Student: The target is a PIN domain-containing protein from Pseudomonas.

Target sequence: MALKLFIDNDVILKLAQYGMLEHLPKLFTRSEKIQVSVLDSARYKLLPKQNPLKLCKSEEAAAQISTLLGLAHKISASDVDLDVLEKLHAVPGIDAGEALLFAAAAADAECVVLTGDKRALIGLSEHHLEAIAPSLKCKIITLEGLIWGFVEHDHTGTQHAIRSNPAVDKALTMVFGVSTAATEESVQAGLNSYVGHVRKLLGEMINNGPPFD

Starting binder: MEEEIDHLIRIMARIARGEPGAGQELVDAMFNYMARNGMDFSEAEELASRVMERFYDEFEDDDELFDKYLRLEWRALRRHKRYLERRAAEENS

Predicted structure:
């Protein structure tokens, strides 16, 4: 049984900057196959020809992104209902990329959406997309949710990765400790707080995990 | 083929300057090129992807324009899909 991961560009970038992108499949141990699906824009935005390290900041991050993109499927207009896509894109806060991710996930029976875009999630929660929301049940995983999965797998390694890269994501830097390393209990409480907030916004659309599959 | 993509990119430049009607002109030009060349839906998607690559090279860092282009692209692809469906129905009647 294959599980599709529809991953937004921001999640790809941040996980690569943390050195955790290559470890993403470890969070989906119940599925025999993982298929990564990305936006067509990922290679242009994340590895720009003029300055490939502009966003990812290191050759190690760029290599992880390049490897992922070489194996990933591109989300295509044939994967979605174009009417659904247009309805999603009409929502304030949901740009074309997020609309395509959500539309593709709504059309697929066995998938998750990995996203960090809070504006898109707020838009999804506020606009009563009742024809679409049931199709997204249990499919949305936020960056903080993914990090919680990594912590359960390897707390020490995850905390080291986050604290070694404090510029990548401010919320995660605060959770894991700015001046001194946060305790394991404090990390758990912080991640639970972020995930719980999004669950209040999106209800049943938020994945129940970890484990996410 | 490259000449038509250059034409589409010149229309995008006019959209970037805010010219009224340029958006509809892009949709029409894309559809007409797809239909004139007898493209199936997969071929039309490949054209759209090639235009996207050229668009990003020409207008990099303009996320608002990129978002507008994707919306117009989807309109052209929808129009072409409906065109293909109509032709298929006519051939079977």
């Amino acid at each position: 049984m294959a599980l599709k991961l529809f991953i937004d560009n921001d999640v790809i970038l941040k996980l690569a900057q943390y050195g955790m992108l290559e470890h993403l499949p470890k969070l989906f141990t119940r599925s025999e196959k993982i298929q990564v699906s990305v936006l067509d824009s990922a290679r242009y935005k994340l590895l720009p020809k003029q300055n490939p390290l502009k966003l990812c900041k290191s050759e190690e991050a760029a290599a992880q992104i390049s490897t992922l993109l070489g194996l990933a499927h591109k989300i295509s207009a044939s994967d979605v209902d174009l009417d659904v896509l247009e309805k999603l894109h009409a929502v304030p806060g949901i740009d074309a990329g997020e609309a395509l991710l959500f539309a593709a996930a709504a059309a697929d029976a066995e998938c998750v959406v990995l996203t960090g875009d809070k504006r898109a999630l707020i838009g999804l929660s506020e606009h009563h997309l009742e024809a679409i929301a049931p199709s997204l049940k249990c499919k949305i995983i936020t960056l903080e949710g993914l990090i919680w999965g990594f912590v359960e797998h390897d707390h020490t390694g995850t905390q080291h990765a986050i604290r070694s890269n404090p510029a990548v994501d401010k919320a995660l830097t605060m959770v894991f400790g700015v001046s001194t390393a946060a305790t394991e209990e404090s990390v758990q409480a912080g991640l639970n707080s972020y995930v719980g907030h999004v669950r209040k916004l999106l209800g049943e659309m938020i994945n129940n995990g970890p484990p996410f599959d | 083929m490259e000449e038509e993509i250059d034409h589409l990119i010149r229309i995008m430049a006019r959209i970037a300057r805010g010219e009224p009607g340029a958006g509809q002109e892009l949709v029409d030009a894309m559809f007409n090129y797809m239909a004139r060349n007898g493209m199936d839906f997969s071929e039309a998607e490949e054209l759209a992807s090639r235009v996207m690559e050229r668009f990003y090279d020409e207008f990099e860092d303009d996320d608002e324009l990129f978002d507008k282009y994707l919306r117009l692209e989807w309109r052209a692809l929808r129009r072409h899909k409906r065109y293909l469906e109509r032709r298929a129905a006519e051939e079977n009647s």

Tutor: Every structure and outcome here is computed rather than measured.

Student: What happens when the binder takes p.Phe31Tyr, p.Phe55Val, p.Ala76Val and p.Arg82Lys?

Tutor: Predicted affinity is about the same, so the starting design remains the current lead. Binder positions 31, 55 and 76 make no lasting target contact before or after. In helix 4, Arg82 only grazes target Asp83, and lysine gives up that touch.

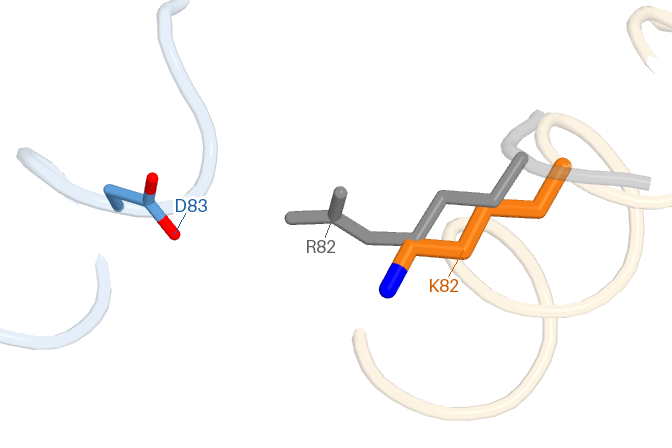
The p.Arg82Lys swap, with the old side chain gray, the new one orange and target Asp83 blue. In every panel, a dashed line is a polar contact in that particular model; only those that persist from model to model count as bonds in the text.

Student: And p.Val27Ile, p.Ser42Glu, p.Ser49Glu and p.Met52Phe?

Tutor: This mutant is expected to be a far weaker binder, and it cannot be placed reliably on the target. In helix 3, Met52 originally rests against target Tyr44, while Ser49 lies near target Asp40. Crowding or charge repulsion could matter, but neither swap is isolated.

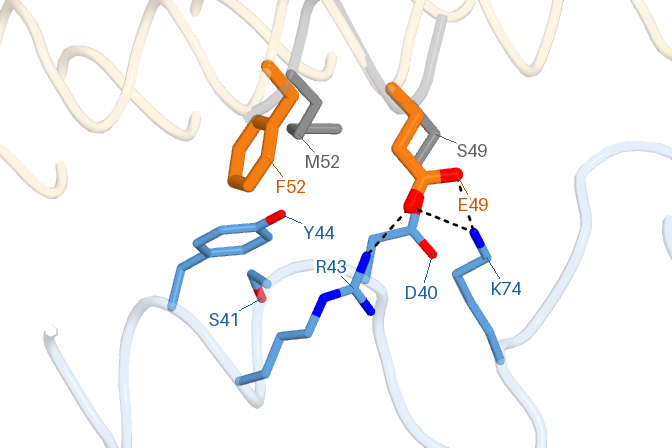
The p.Ser49Glu and p.Met52Phe swaps with target Asp40, Arg43 and Tyr44.

Student: What about p.Ser49Thr, p.Glu53Ala, p.Asp67Ala and p.Arg82Tyr?

Tutor: Predicted affinity is much lower, with no dependable bound structure. In the current lead, Glu53 leans on target Tyr44, and Asp67 hydrogen-bonds to target His89 and the Ala96 backbone. Alanine's short, nonpolar side chain may replace them poorly.

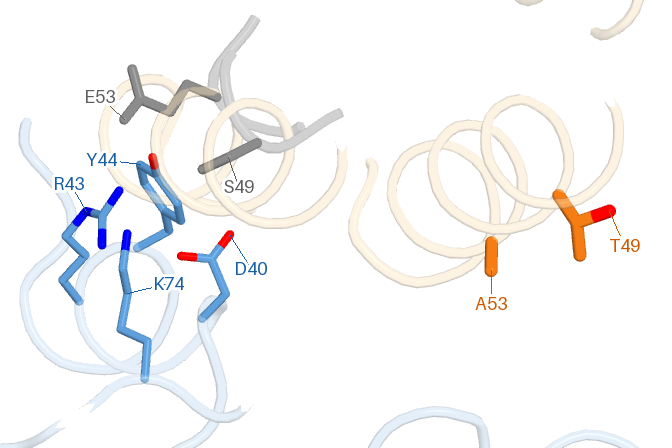
The p.Ser49Thr and p.Glu53Ala swaps with target Asp40, Arg43 and Tyr44.

Student: What does p.Leu8Phe do?

Tutor: It leaves predicted affinity essentially unchanged. Neither side chain at this helix 1 position engages the target, though binder Tyr56 loses its hydrogen bond to the backbone of target Tyr44.

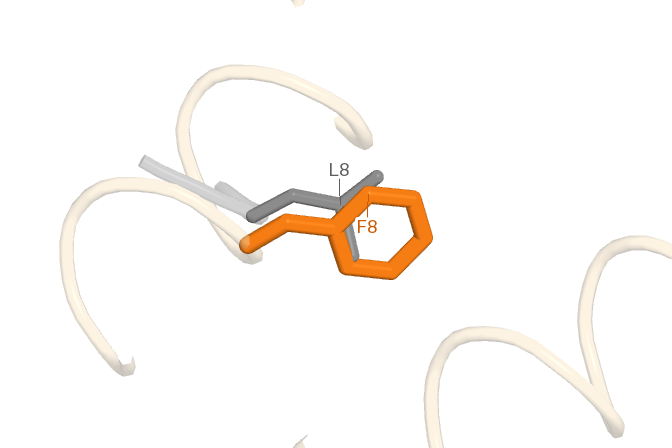
The p.Leu8Phe swap, with no target residue close enough to draw.

Student: How about p.Ser49Arg, p.Asp61Trp, p.Asp67Ile and p.Arg75Tyr?

Tutor: A much weaker binder is expected, and its placement is uncertain. Hydrophobic side chains cannot preserve binder Asp61's salt bridge to target Lys54, or binder Asp67's hydrogen bonds. Either loss might contribute.

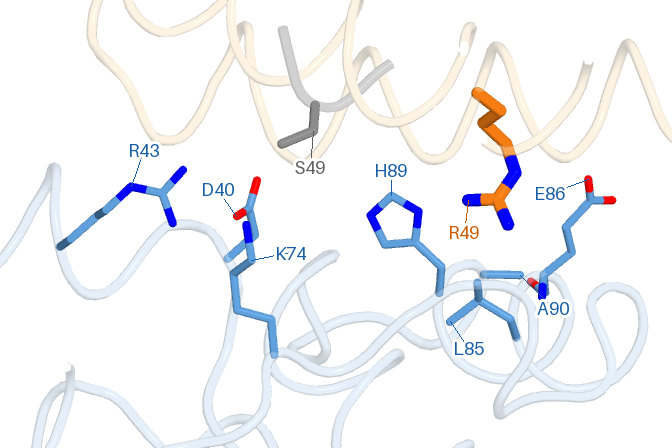
The p.Ser49Arg swap, with target residues including Asp40, Arg43 and Lys74.

Student: And p.Ser49Arg alone?

Tutor: Predicted affinity holds level. Serine skims target Asp40, Arg43 and Lys74, while arginine skims only Asp40. The previous mutant's drop therefore probably involves its other swaps.

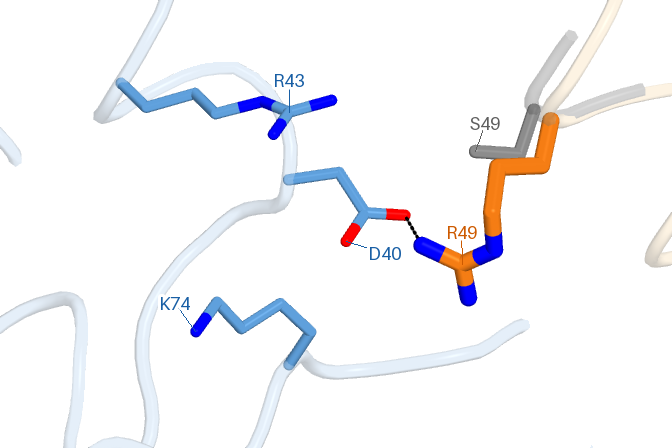
The p.Ser49Arg swap beside target Asp40, Arg43 and Lys74.

Student: What of p.Phe41Lys, p.Glu60Ile, p.Arg71Glu and p.Arg75Val?

Tutor: This is expected to be a comparable binder. Position 41 in helix 3 trades packing against target Ala77 and Ser78 for a salt bridge to target Asp79, perhaps an even exchange. Binder residue 71 still touches target His89 despite its reversed charge.

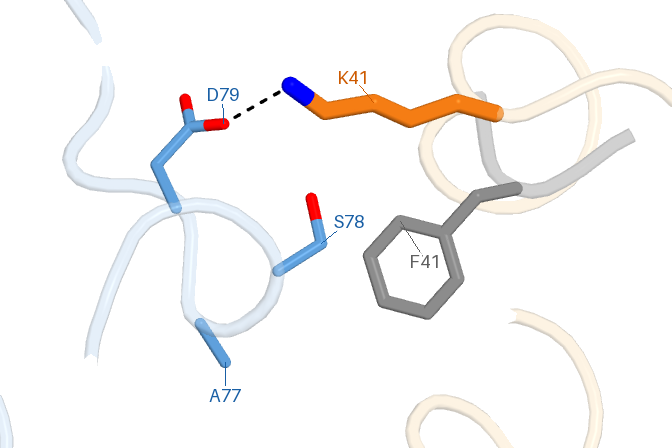
The p.Phe41Lys swap with target Ala77, Ser78 and Asp79.

Student: And p.Phe41Arg, p.Glu45Leu, p.Asp63Thr and p.Asp67Asn?

Tutor: Predicted affinity is far lower, and no trustworthy complex emerges. Three binder carboxylates disappear: Glu45, which hydrogen-bonds along target residues 76 to 78; Asp63, which pairs with target Lys45; and Asp67 again. Their effects cannot be separated.

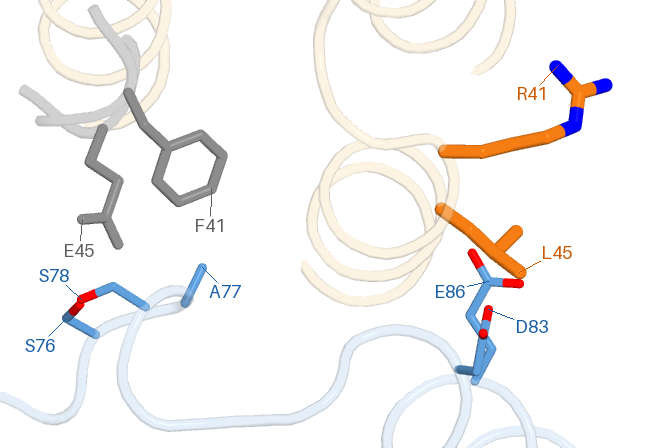
The p.Glu45Leu and p.Phe41Arg swaps with target Ser76, Ala77 and Ser78.

Student: What follows from p.Glu53Arg, p.Tyr56Leu, p.Glu60Ser and p.Trp74Met?

Tutor: Expect a far weaker binder, again without a reliable arrangement. In helix 4, Trp74 covers target Leu85, His89, Ala96 and Ala99. Methionine may fill that patch poorly, although the charge reversal at binder position 53 is also suspect.

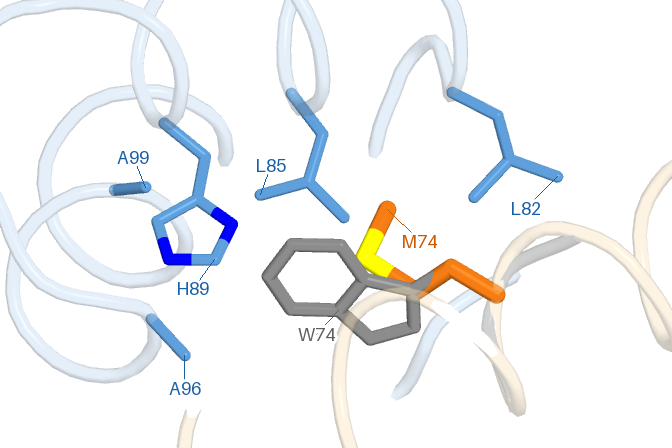
The p.Trp74Met swap with target Leu85, His89, Ala96 and Ala99.

Student: What does p.Tyr56Ser do?

Tutor: Predicted affinity is much higher, and this mutant becomes the current lead. The helix 3 tyrosine lies against target Tyr44 and Lys45 and hydrogen-bonds to the Tyr44 backbone. Serine keeps only the Tyr44 packing. However, binder Phe66 now reaches that residue too, and binder Arg71 hydrogen-bonds to the backbones of target His89 and Ile94. Removing bulk plausibly lets helix 4 settle better.

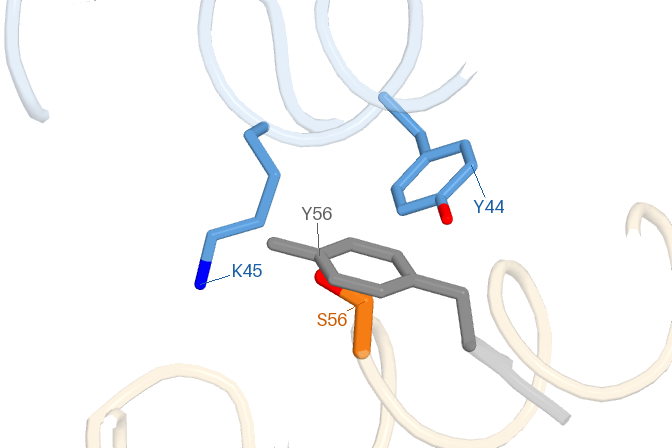
The p.Tyr56Ser swap with target Tyr44 and Lys45.

Student: With Ser56 carried forward, what about p.Arg82Lys?

Tutor: That gives a much lower predicted affinity. The faint touch on target Asp83 goes, as do binder Arg71's bonds to the target backbone and binder Glu53's salt bridge to target Lys49. The local change hardly explains so large a drop, so the effect may be indirect.

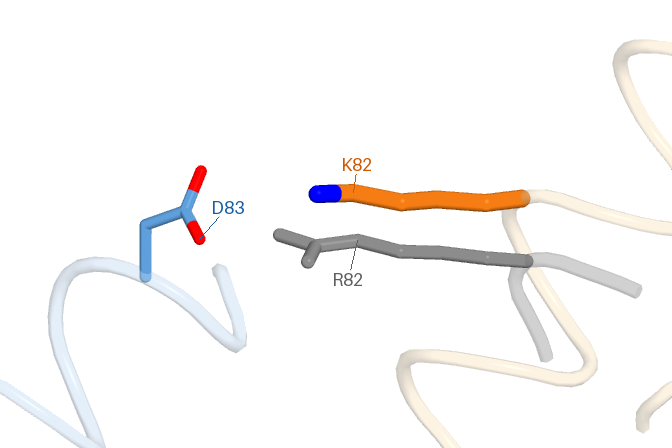
The p.Arg82Lys swap beside target Asp83.

Student: And p.Phe55Val?

Tutor: It is expected to be a weaker binder. Neither residue holds a target contact, but binder Phe66 leaves target Tyr44, and binder Glu53 loses its salt bridge to target Arg43. Valine is smaller and less suited to helices, so it may support helix 3 less well.

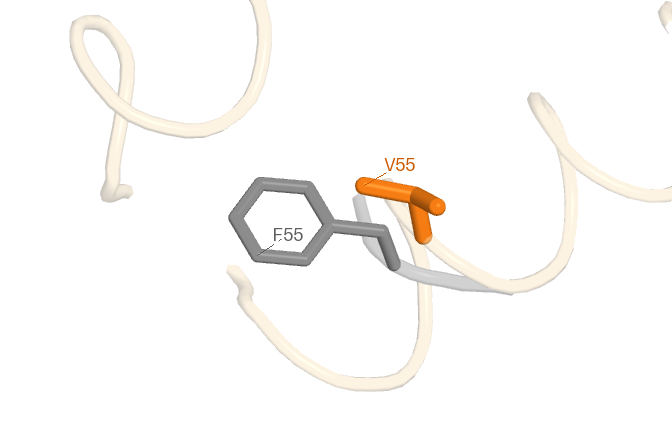
The p.Phe55Val swap, with no target residue near enough to show.

Student: How do p.Phe31Tyr, p.Ser49Tyr, p.Ser56Tyr and p.Trp74His fare?

Tutor: Predicted affinity roughly matches the current lead, which stays. Binder position 49 trades hydrogen bonds with target Asp40 and Arg43 for ones with target Tyr44 and Lys74. Binder His74 keeps tryptophan's packing against target Leu85 and His89 and adds a hydrogen bond to the latter. These changes may offset the return of binder Tyr56.

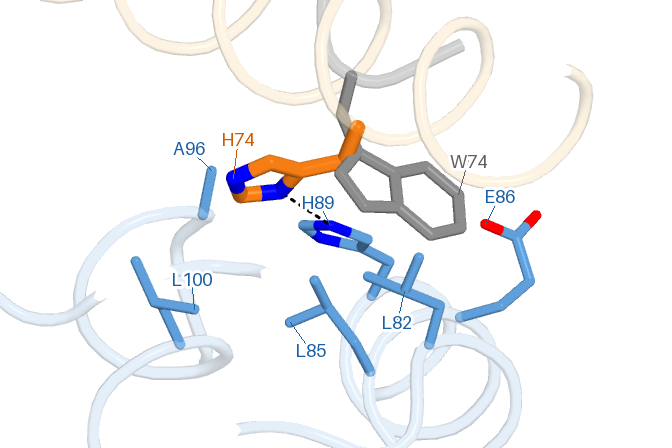
The p.Trp74His swap with target Leu85, Glu86 and His89.

Student: What about p.Glu73Arg?

Tutor: Predicted affinity is lower. Glutamate at this helix 4 position has no stable target partner, whereas arginine pairs with target Asp40. But binder Ser49 loses its hydrogen bonds to target Asp40 and Arg43, and binder Glu60 its salt bridge to target Lys54. Here the losses seem to outweigh the gain.

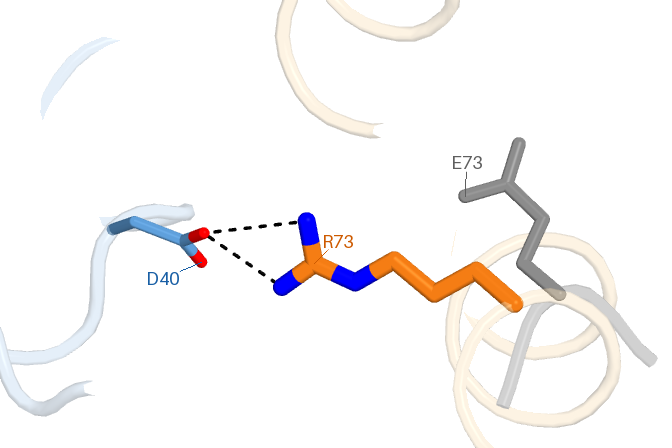
The p.Glu73Arg swap with target Asp40.

Student: And p.Ser49Glu, p.Met52Leu, p.Glu53Val and p.Glu60Asp?

Tutor: The expectation is a far weaker binder, with no clear docking position. Valine cannot keep binder Glu53's salt bridges to target Arg43 and Lys49, and binder Glu49 might repel target Asp40. Both explanations are tentative.

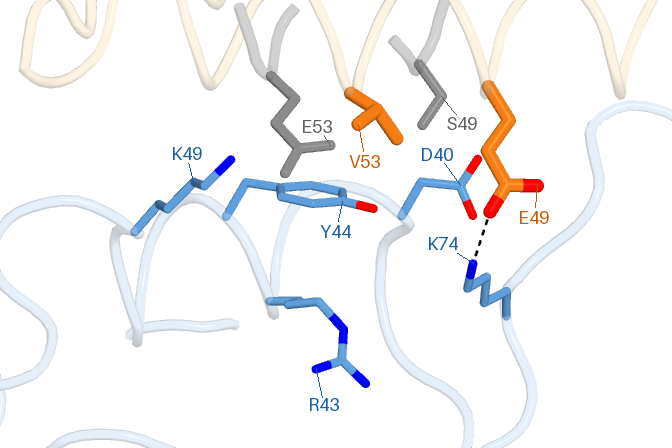
The p.Ser49Glu and p.Glu53Val swaps with target Asp40, Arg43 and Lys49.

Student: What about p.Tyr33Phe, p.Glu73Arg, p.Trp74His and p.Arg82Lys?

Tutor: This mutant is expected to be a stronger binder, and all four swaps enter the current lead. Binder Arg73 and Lys82 form salt bridges with target Asp40 and Asp83, respectively. Binder His74 gives up tryptophan's contact with target Glu86, but reaches target Leu100 and hydrogen-bonds to His89. Binder position 33 stays off the interface. Since p.Glu73Arg and p.Arg82Lys each lower predicted affinity alone, context appears to matter, and no single swap earns the credit.

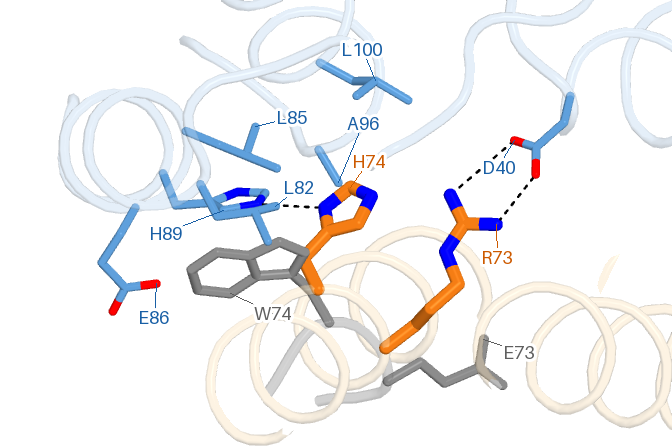
The p.Trp74His and p.Glu73Arg swaps with target Asp40, Leu85, His89 and Leu100.

Student: From there, what does p.Arg73Gln do?

Tutor: Predicted affinity scarcely moves. Glutamine loses the salt bridge to target Asp40 and finds no replacement, suggesting that the bridge adds little overall. The current lead keeps Arg73.

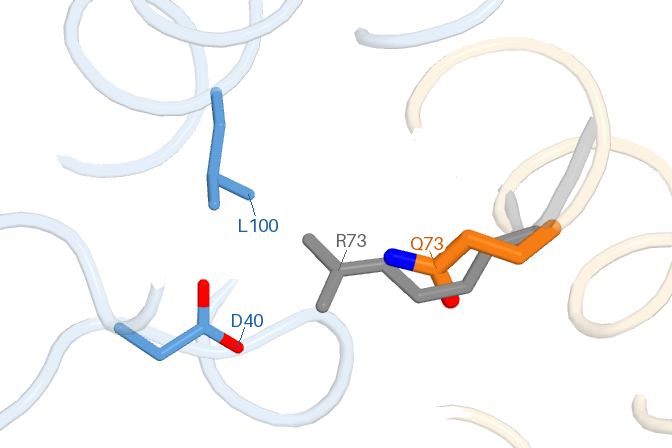
The p.Arg73Gln swap with target Asp40 and Leu100.

Student: And p.Glu53Asp?

Tutor: A similarly strong binder is expected, so Glu53 stays. The shorter acid loses target Lys49 but retains the salt bridge to target Arg43 and the hydrogen bond to target Tyr44, which apparently suffice.

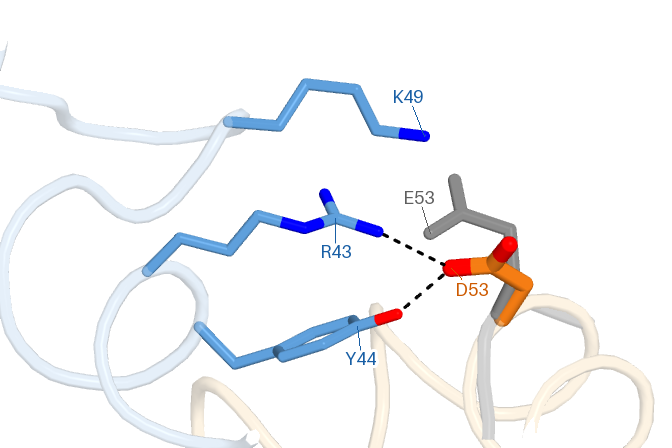
The p.Glu53Asp swap with target Arg43, Tyr44 and Lys49.

Student: Which design is best overall?

Tutor: The one carrying p.Tyr33Phe, p.Tyr56Ser, p.Glu73Arg, p.Trp74His and p.Arg82Lys. Its predicted affinity is much higher than the starting design's, and its interface is modelled with confidence.

Its sequence: MEEEIDHLIRIMARIARGEPGAGQELVDAMFNFMARNGMDFSEAEELASRVMERFSDEFEDDDELFDKYLRLRHRALRRHKKYLERRAAEENS

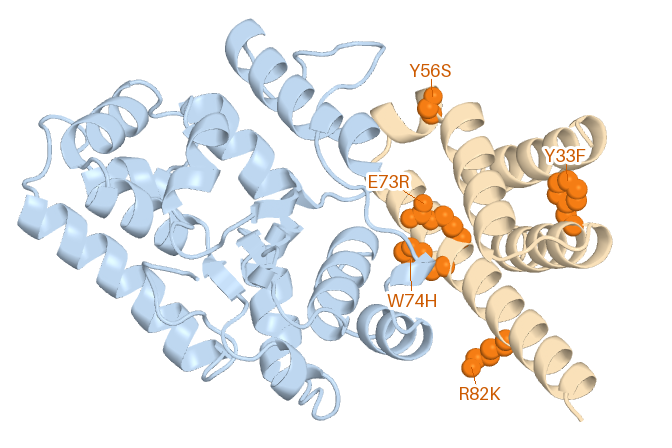
The whole final complex, with the target pale blue, the binder pale orange and side chains that differ from the start as orange spheres.

Student: So what does this target want from a binder?

Tutor: The predictions favor an interface built on helices 3 and 4. In helix 3, the clearest preference is small Ser56 over tyrosine beside target Tyr44. They also favor an acid at binder position 53 facing target Arg43, with binder Glu45 supplying hydrogen bonds around target Ser76.

In helix 4, the favored design sets hydrophobic Phe66 and Leu70 against target Ser41, Tyr44 and Ala96. Binder Asp63 pairs with target Lys45, while binder Asp67 and Arg71 hydrogen-bond to the target backbone. An aromatic ring at binder position 74 covers target Leu85 and His89, and positive side chains at 78 and 82 face target Asp83.

The predictions argue against valine at binder position 55, and against p.Glu73Arg or p.Arg82Lys alone. Replacing binder Asp67, removing the acid at 53 or placing glutamate at 49 also looks risky, though that evidence comes only from mutants with several swaps.